The starting design is a nanobody (VHH) of 122 residues, modelled against a largely helical surface of a gluconate 2-dehydrogenase subunit 3 family protein from Chloroflexota.

The target sequence is: MNALLTDTQRVLLKQLLDHIIPKEGEMPAAGEIASSYVEGAAEMSSVTARVVLDMMVVADAMAGSCYGKPFSDIADSSKEPLLKIIQEQYPRMFGEFVTLAYNGYYTDESVVRLLGPDAGIPQPKGFLVASFNPAIVSNVRKLGQRYRATRGPD

The starting binder sequence is: QVQLVESGGGSVQAGGSLRLSCAASGSTFSRSVMGWYRQAPGKQRELVAAISPKGSTNYADFVKGRFTISRDNAKNTVYLQMNSLKPEDTAVYYCKALEFLPGVPGGFRDYWGQGTQVTVSS

Structure prediction before any mutation:
């Protein structure tokens, strides 16, 4: 069976992950941490493979259109602003890719050891996981309160 | 069909300011990523600044806070405020619209203006 990603695509994947979850303090950037997990998940699911490959196509297409270069070759200071535009234009694909990155990152043994037993999962600088949005939890609580109030004793 | 018309170029002394405008006609301005590019003699065209429909911005490193891109969706116009101009900013400045093709990841259509000359004297 042929590998899903070329060596060039693995470089791109690491660059994307590094800017989704950048280095912050003692916490490493995600490129080396999560890239094997993300590639492995893509090899096990055609839906996941589509997300990863489409993210790569869009990243390189945007970098080419804006800078005449592949994403891996543009200045680091330009990468996060470009990713914000991609997020705006492809929010579902981008959100699914970010979820993959976080899943790979926060299941890695070295990251787990750095967090320690009492630490919560920090939100590193970069892009946030949509499913961890505190506003989502608050909205669910409000809907539950409305449901009880309007439905009464049935 | 998008047409882009730049204005506001001209000559200015070093340290001065200019404001470029790009008026878009036709189509899908409010959904397009708008950008300013420049090309000096003997150099490749390079990005100066870009702004998304929602206002997210991207600047080239050489800008270093001297230029500001903005957009007015009601007027279908994008602006480049250029402050603290240097002789190395002398170039033709081009407006660009990047239109996303629906349902095609990484599918874009580019539209370019004719360019406006900016000359910064020592």
């Amino acid at each position: 069976m042929n590998a899903l990603l070329t060596d060039t695509q693995r470089v791109l994947l690491k660059q994307l992950l590094d800017h989704i979850i950048p280095k912050e303090g003692e916490m490493p950037a995600a490129g080396e941490i999560a890239s094997s997990y993300v590639e492995g998940a893509a090899e096990m699911s055609s839906v996941t493979a589509r997300v990863v490959l489409d993210m790569m196509v869009v990243a390189d297409a945007m970098a080419g259109s804006c800078y005449g270069k592949p994403f891996s070759d543009i200045a680091d200071s330009s990468k996060e602003p470009l990713l914000k535009i991609i997020q705006e234009q492809y929010p579902r694909m981008f959100g699914e890719f970010v979820t993959l990155a976080y899943n790979g990152y926060y299941t890695d043994e070295s990251v787990v050891r750095l967090l320690g037993p009492d630490a919560g999962i920090p939100q590193p600088k970069g892009f946030l996981v949509a499913s961890f949005n505190p506003a989502i939890v608050s909205n669910v609580r409000k809907l539950g309160q409305r449901y009880r109030a309007t439905r009464g004793p049935d | 069909q998008v047409q882009l018309v730049e204005s506001g170029g001209g000559s200015v002394q070093a340290g001065g300011s200019l404001r470029l405008s790009c008026a878009a006609s036709g189509s899908t301005f409010s959904r397009s990523v708008m950008g300013w590019y420049r090309q000096a003699p003997g150099k490749q065209r390079e990005l100066v600044a870009a702004i998304s429909p929602k206002g997210s911005t991207n600047y080239a490193d050489f800008v270093k806070g001297r230029f500001t891109i903005s957009r007015d969706n009601a007027k279908n116009t994008v602006y480049l405020q250029m402050n603290s101009l240097k002789p190395e900013d002398t170039a033709v400045y081009y407006c660009k619209a990047l239109e996303f093709l629906p349902g095609v990841p990484g599918g874009f259509r580019d539209y370019w203006g004719q360019g406006t000359q900016v000359t910064v004297s020592s």

Numbering runs sequentially along each chain and follows no antibody scheme. The binder's CDR3 lies across target residues D54, A61, M62, S65, Q89 and Y90, while CDR2 meets Y67, P81 and E88, and CDR1 touches I85. The framework also takes part, reaching the target's C66, Y67 and S77. All structures and verdicts on binding come from computation, not measurement. Each mutant is compared with the template, the best design up to that point.

The first replacement, F108R, removes a CDR3 ring that rests against target A61, M62 and S65. It greatly weakens predicted affinity, and the mutant cannot be placed reliably on the target. A long, positively charged side chain is probably ill suited to this uncharged patch.

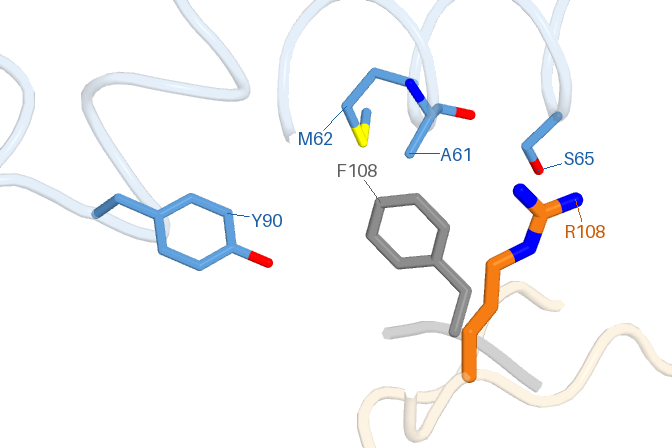
F108R is laid onto the template's pose near target A61, M62, S65 and Y90, with the old side chain gray, the new one orange and target residues blue. Only one of the repeated predictions is pictured each time, with dashes for its possible hydrogen bonds; only those that persist from model to model count as bonds in the text.

D110R reverses the charge of a CDR3 residue that only grazes target S65. The consequence for modelled binding is a steep decline. Again no dependable pose emerges, so contacts cannot explain the loss, although arginine may disturb the base of the loop.

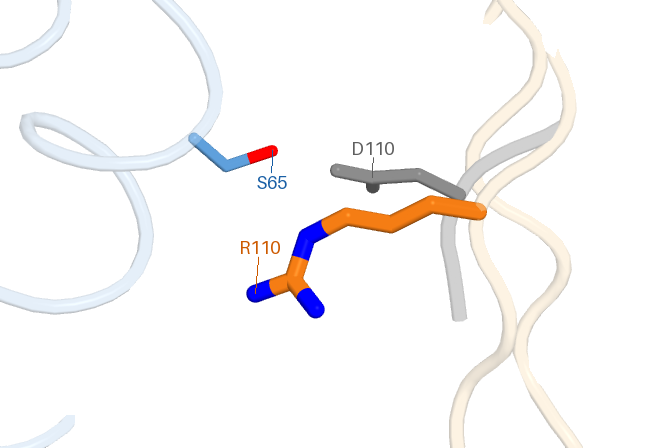
D110R is laid onto the template's pose beside target S65.

G106Y adds an aromatic side chain where CDR3 offers a backbone hydrogen bond to target Y90. This replacement is expected to raise affinity greatly. The tyrosine lies against target D54, V58, Y90 and M93 and hydrogen bonds to D54, while binder P105 loses its contact with D54. The ring plausibly covers a largely nonpolar surface that glycine leaves bare. This mutant becomes the template.

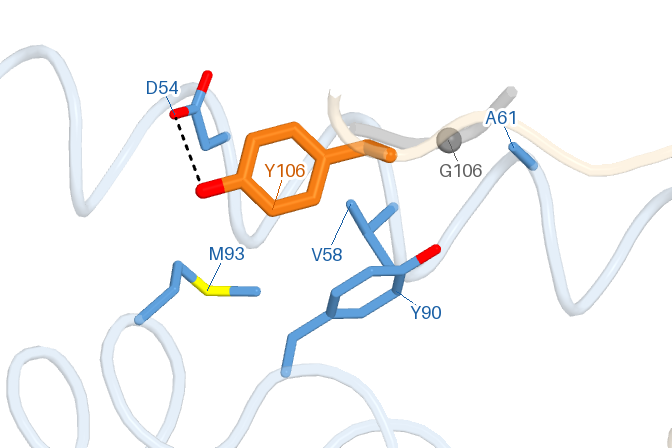
G106Y is shown with target D54, V58, A61, Y90 and M93.

The neighbouring glycine, which brushes target Y90, is changed in G107I. Swapping in isoleucine leaves a much weaker predicted binder. I107 finds no lasting partner, and contacts disappear between binder Y37 and target C66 and between binder Y106 and target M93. The loop may need a backbone shape that a branched residue adopts poorly.

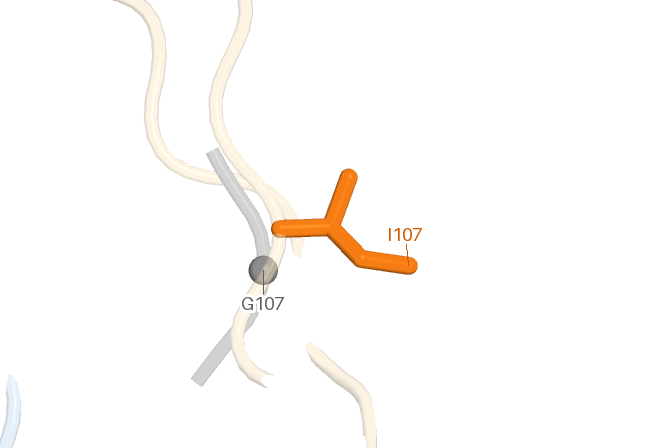
G107I is shown with no target residue near enough to be drawn.

K96I replaces a CDR3 lysine that hydrogen bonds to both the backbone and the side chain of target S65. Next to the template, this mutant is predicted to bind far worse, and its position on the target is uncertain. An isoleucine side chain can make neither bond, which suggests that the lysine is a polar anchor.

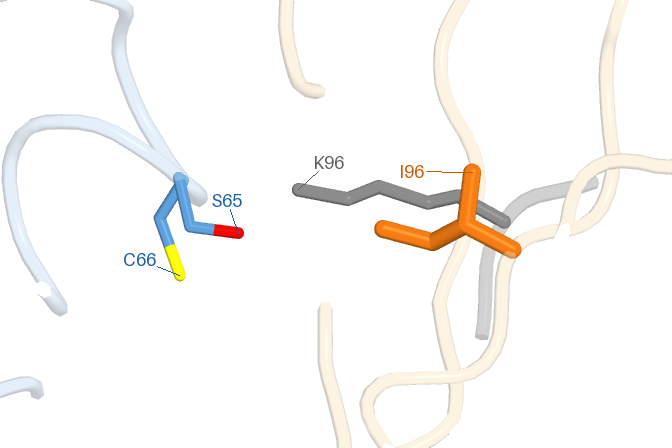
K96I is shown with target S65 and C66.

Y106W enlarges the binder ring that touches target D54, V58, Y90 and M93. In brief, the computed result is much worse. Tryptophan keeps V58 and Y90 but gives up D54 and M93, and binder L98 comes away from target M62. The larger ring system probably cannot settle here without shifting the loop.

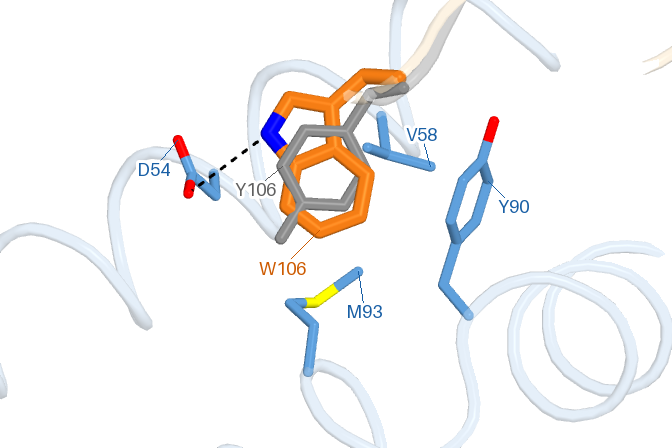
Y106W is shown with target D54, V58, Y90 and M93.

In CDR1, V33L lengthens a side chain that leans on target I85. The replacement improves predicted affinity. Leucine touches the same isoleucine, so the contacts do not explain the gain, though a closer nonpolar fit is possible. L33 joins Y106 in the template.

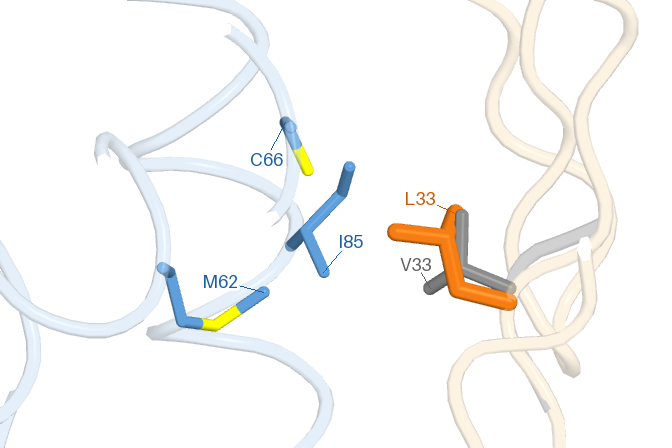
V33L is shown with target M62, C66 and I85.

D110N removes the charge from binder D110, which in the current template hydrogen bonds to target S65. Modelled binding holds at about the same level. Asparagine makes that bond too, so the negative charge appears unnecessary. The template retains aspartate.

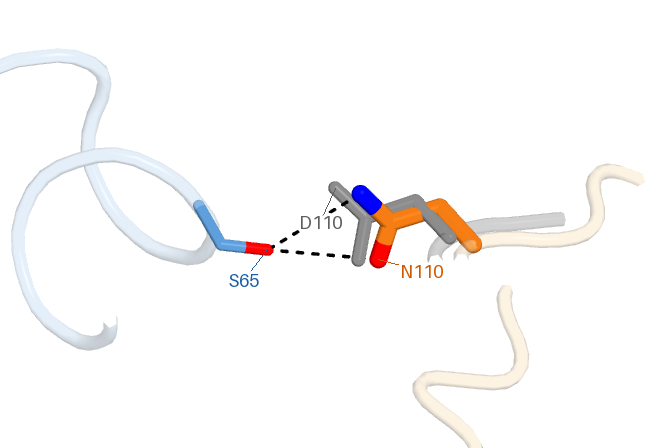
D110N is shown beside target S65.

N58L alters a CDR2 residue that hydrogen bonds to target Y67 and sits against P81. Leucine here is expected to raise affinity. It gives up the hydrogen bond and nestles among target P81, L82 and I85, while binder S52 gains a contact with I85 and binder L33 loses its own. Covering this hydrophobic cluster seems to be worth more than the polar bond, and L58 is carried forward.

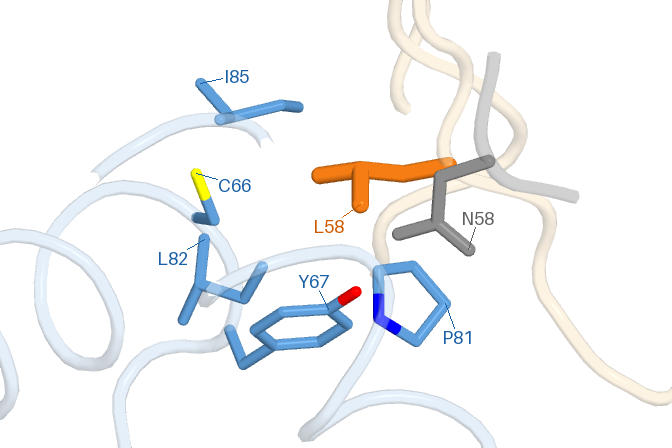
N58L is shown with target C66, Y67, P81, L82 and I85.

S52T adds a methyl group to the CDR2 serine that touches target I85 and hydrogen bonds to E88. The exchange yields a weaker binder in the prediction. Threonine preserves both interactions and also presses against E88, which gains a hydrogen bond from the backbone of binder K54. These contacts do not account for the decline, but the branch may crowd a tight space.

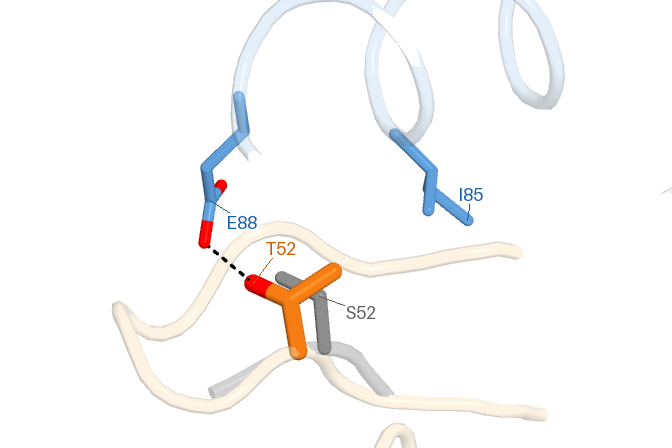
S52T is shown with target I85 and E88.

S52L puts a larger, nonpolar residue in place of the same serine beside target I85 and E88. Relative to the template, its computed binding is far poorer. Leucine touches both residues but cannot hydrogen bond to E88, and binder L58 loses target L82. The missing hydroxyl and the added bulk may both contribute.

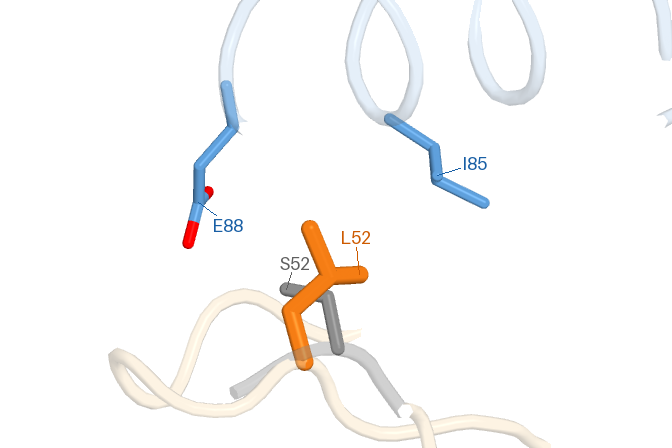
S52L is shown with target I85 and E88.

S52R places a positive charge where the serine meets target I85 and E88. The predicted verdict is much worse. Arginine forms a salt bridge with target E88, hydrogen bonds to Q89 and lies against both as well as I85. Binder L33 regains I85, while binder K54 parts from E88. Since threonine, leucine and arginine all fare poorly despite their different chemistry, limited room is the likeliest common cause.

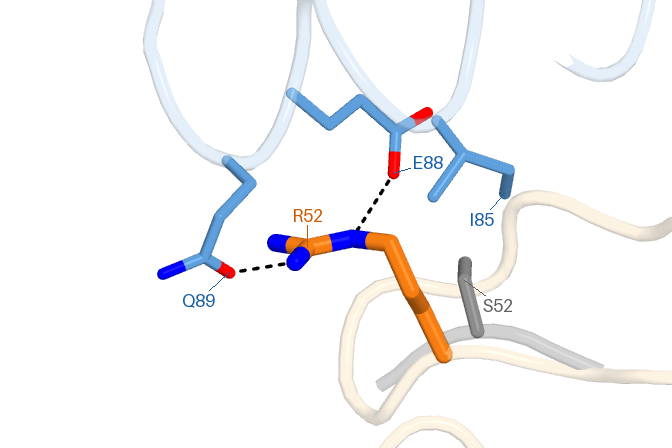
S52R is shown with target I85, E88 and Q89.

F100G removes the CDR3 ring lying against target M62, Q89 and Y90. This lowers predicted affinity. Glycine makes no persistent contact, although binder L33 now reaches target I85 and binder L58 reaches target C66 and Y67. These additions apparently do not make up for the lost aromatic surface or a looser loop.

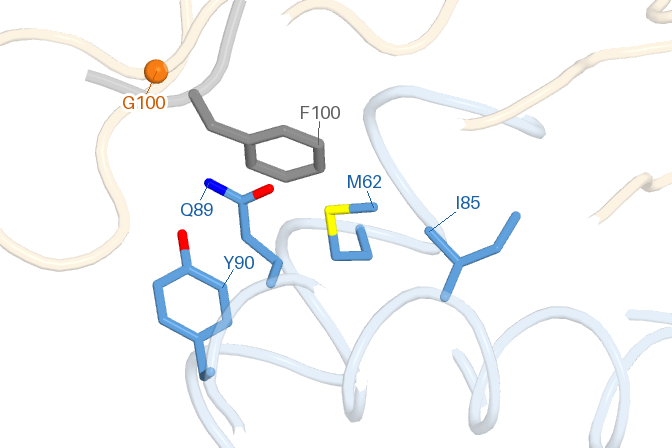
F100G is shown with target M62, I85, Q89 and Y90.

G103S changes a CDR3 residue that has no stable partner on the target. Its effect on modelled binding is negligible. Serine likewise stays clear of the target, which probably explains the tolerance, and the template keeps glycine.

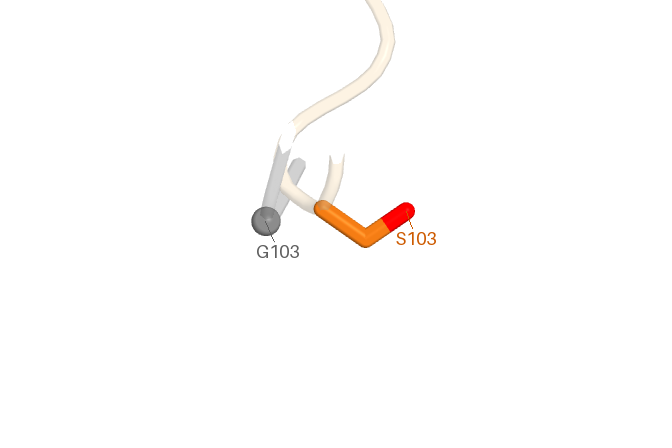
G103S is shown with no target residue within drawing distance.

D110E lengthens the acidic binder side chain that hydrogen bonds to target S65. It is expected to leave affinity essentially intact, and it is not adopted. Glutamate preserves the bond, as asparagine does, so the position seems to accept acidic or neutral polar groups, in contrast to arginine in the starting design.

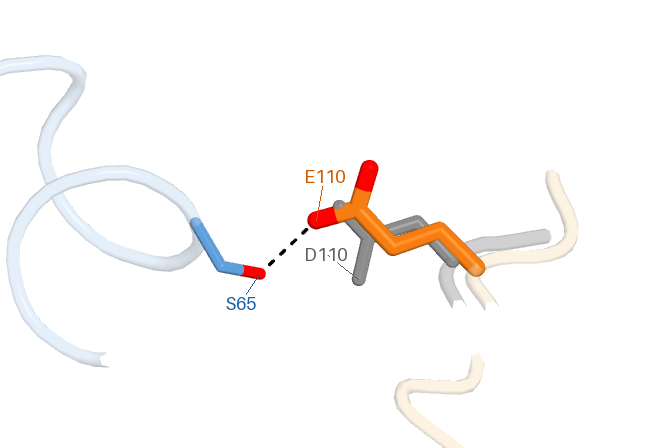
D110E is shown beside target S65.

Y106F removes the hydroxyl from binder Y106, which in this template still touches target D54, V58, Y90 and M93 but no longer hydrogen bonds to D54. With phenylalanine, the binder is predicted to be about equally good. The same contacts persist, suggesting that the ring supplies most of the benefit at this position. Tyrosine stays in the template.

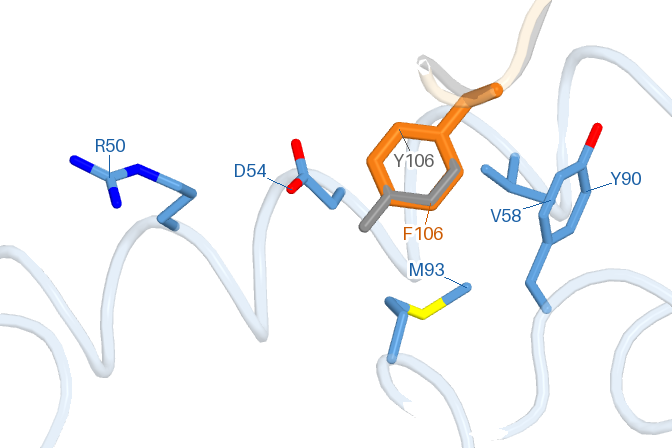
Y106F is shown with target R50, D54, V58, Y90 and M93.

F108S substitutes a small polar residue for the binder ring on target A61, M62 and S65. Compared with the template, the mutant is modelled to bind about equally well, and it is not carried forward. Serine has no lasting contact, and binder K96 and D110 lose their hydrogen bonds to the side chain of target S65. Binder L58 and L98 gain contacts with target C66 and S65 respectively, which may compensate. The ring thus appears dispensable, and the F108R result, although obtained on an earlier template, more likely reflects the charge or length of arginine.

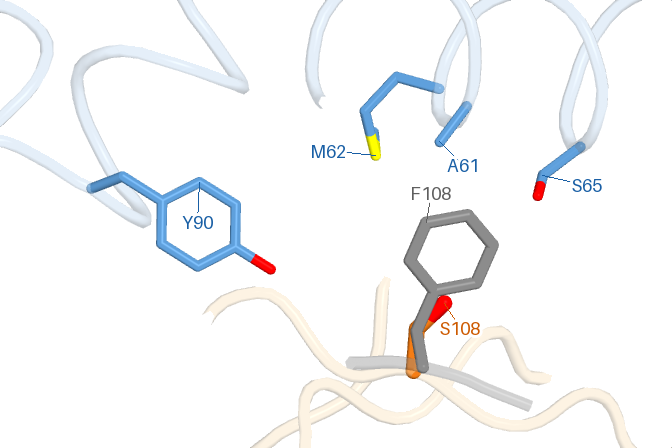
F108S is shown with target A61, M62, S65 and Y90.

The best design overall combines V33L, N58L and G106Y. Its interface is modelled with confidence, and it is predicted to bind far better than the starting design.

Its sequence is: QVQLVESGGGSVQAGGSLRLSCAASGSTFSRSLMGWYRQAPGKQRELVAAISPKGSTLYADFVKGRFTISRDNAKNTVYLQMNSLKPEDTAVYYCKALEFLPGVPYGFRDYWGQGTQVTVSS

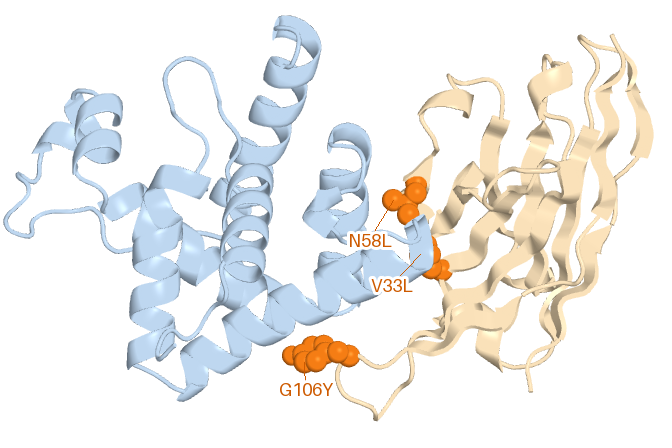
The whole final complex is shown with the target pale blue, the binder pale orange and the side chains from V33L, N58L and G106Y as orange spheres.

Against this target, the predictions favor a binder that covers the nonpolar patches of the helices with side chains of suitable size. Binder position 106 does best with tyrosine or phenylalanine against target V58, Y90 and M93, and position 58 with leucine against target P81, L82 and I85. Phenylalanine is preferred to glycine at 100, over target M62 and Y90, and leucine to valine at 33. Among the polar positions, the predictions favor lysine at 96 for target S65 and a small serine at 52 for target E88. Binder Y37, L47, K54, S56, D61 and L98 also line the interface, but their preferences are untested.

There is latitude for serine at binder positions 103 and 108, and for asparagine or glutamate at 110. The predictions argue against arginine at 108 or 110, isoleucine at 96 or in place of G107, tryptophan at 106, and larger side chains at 52, even when they add contacts with the target.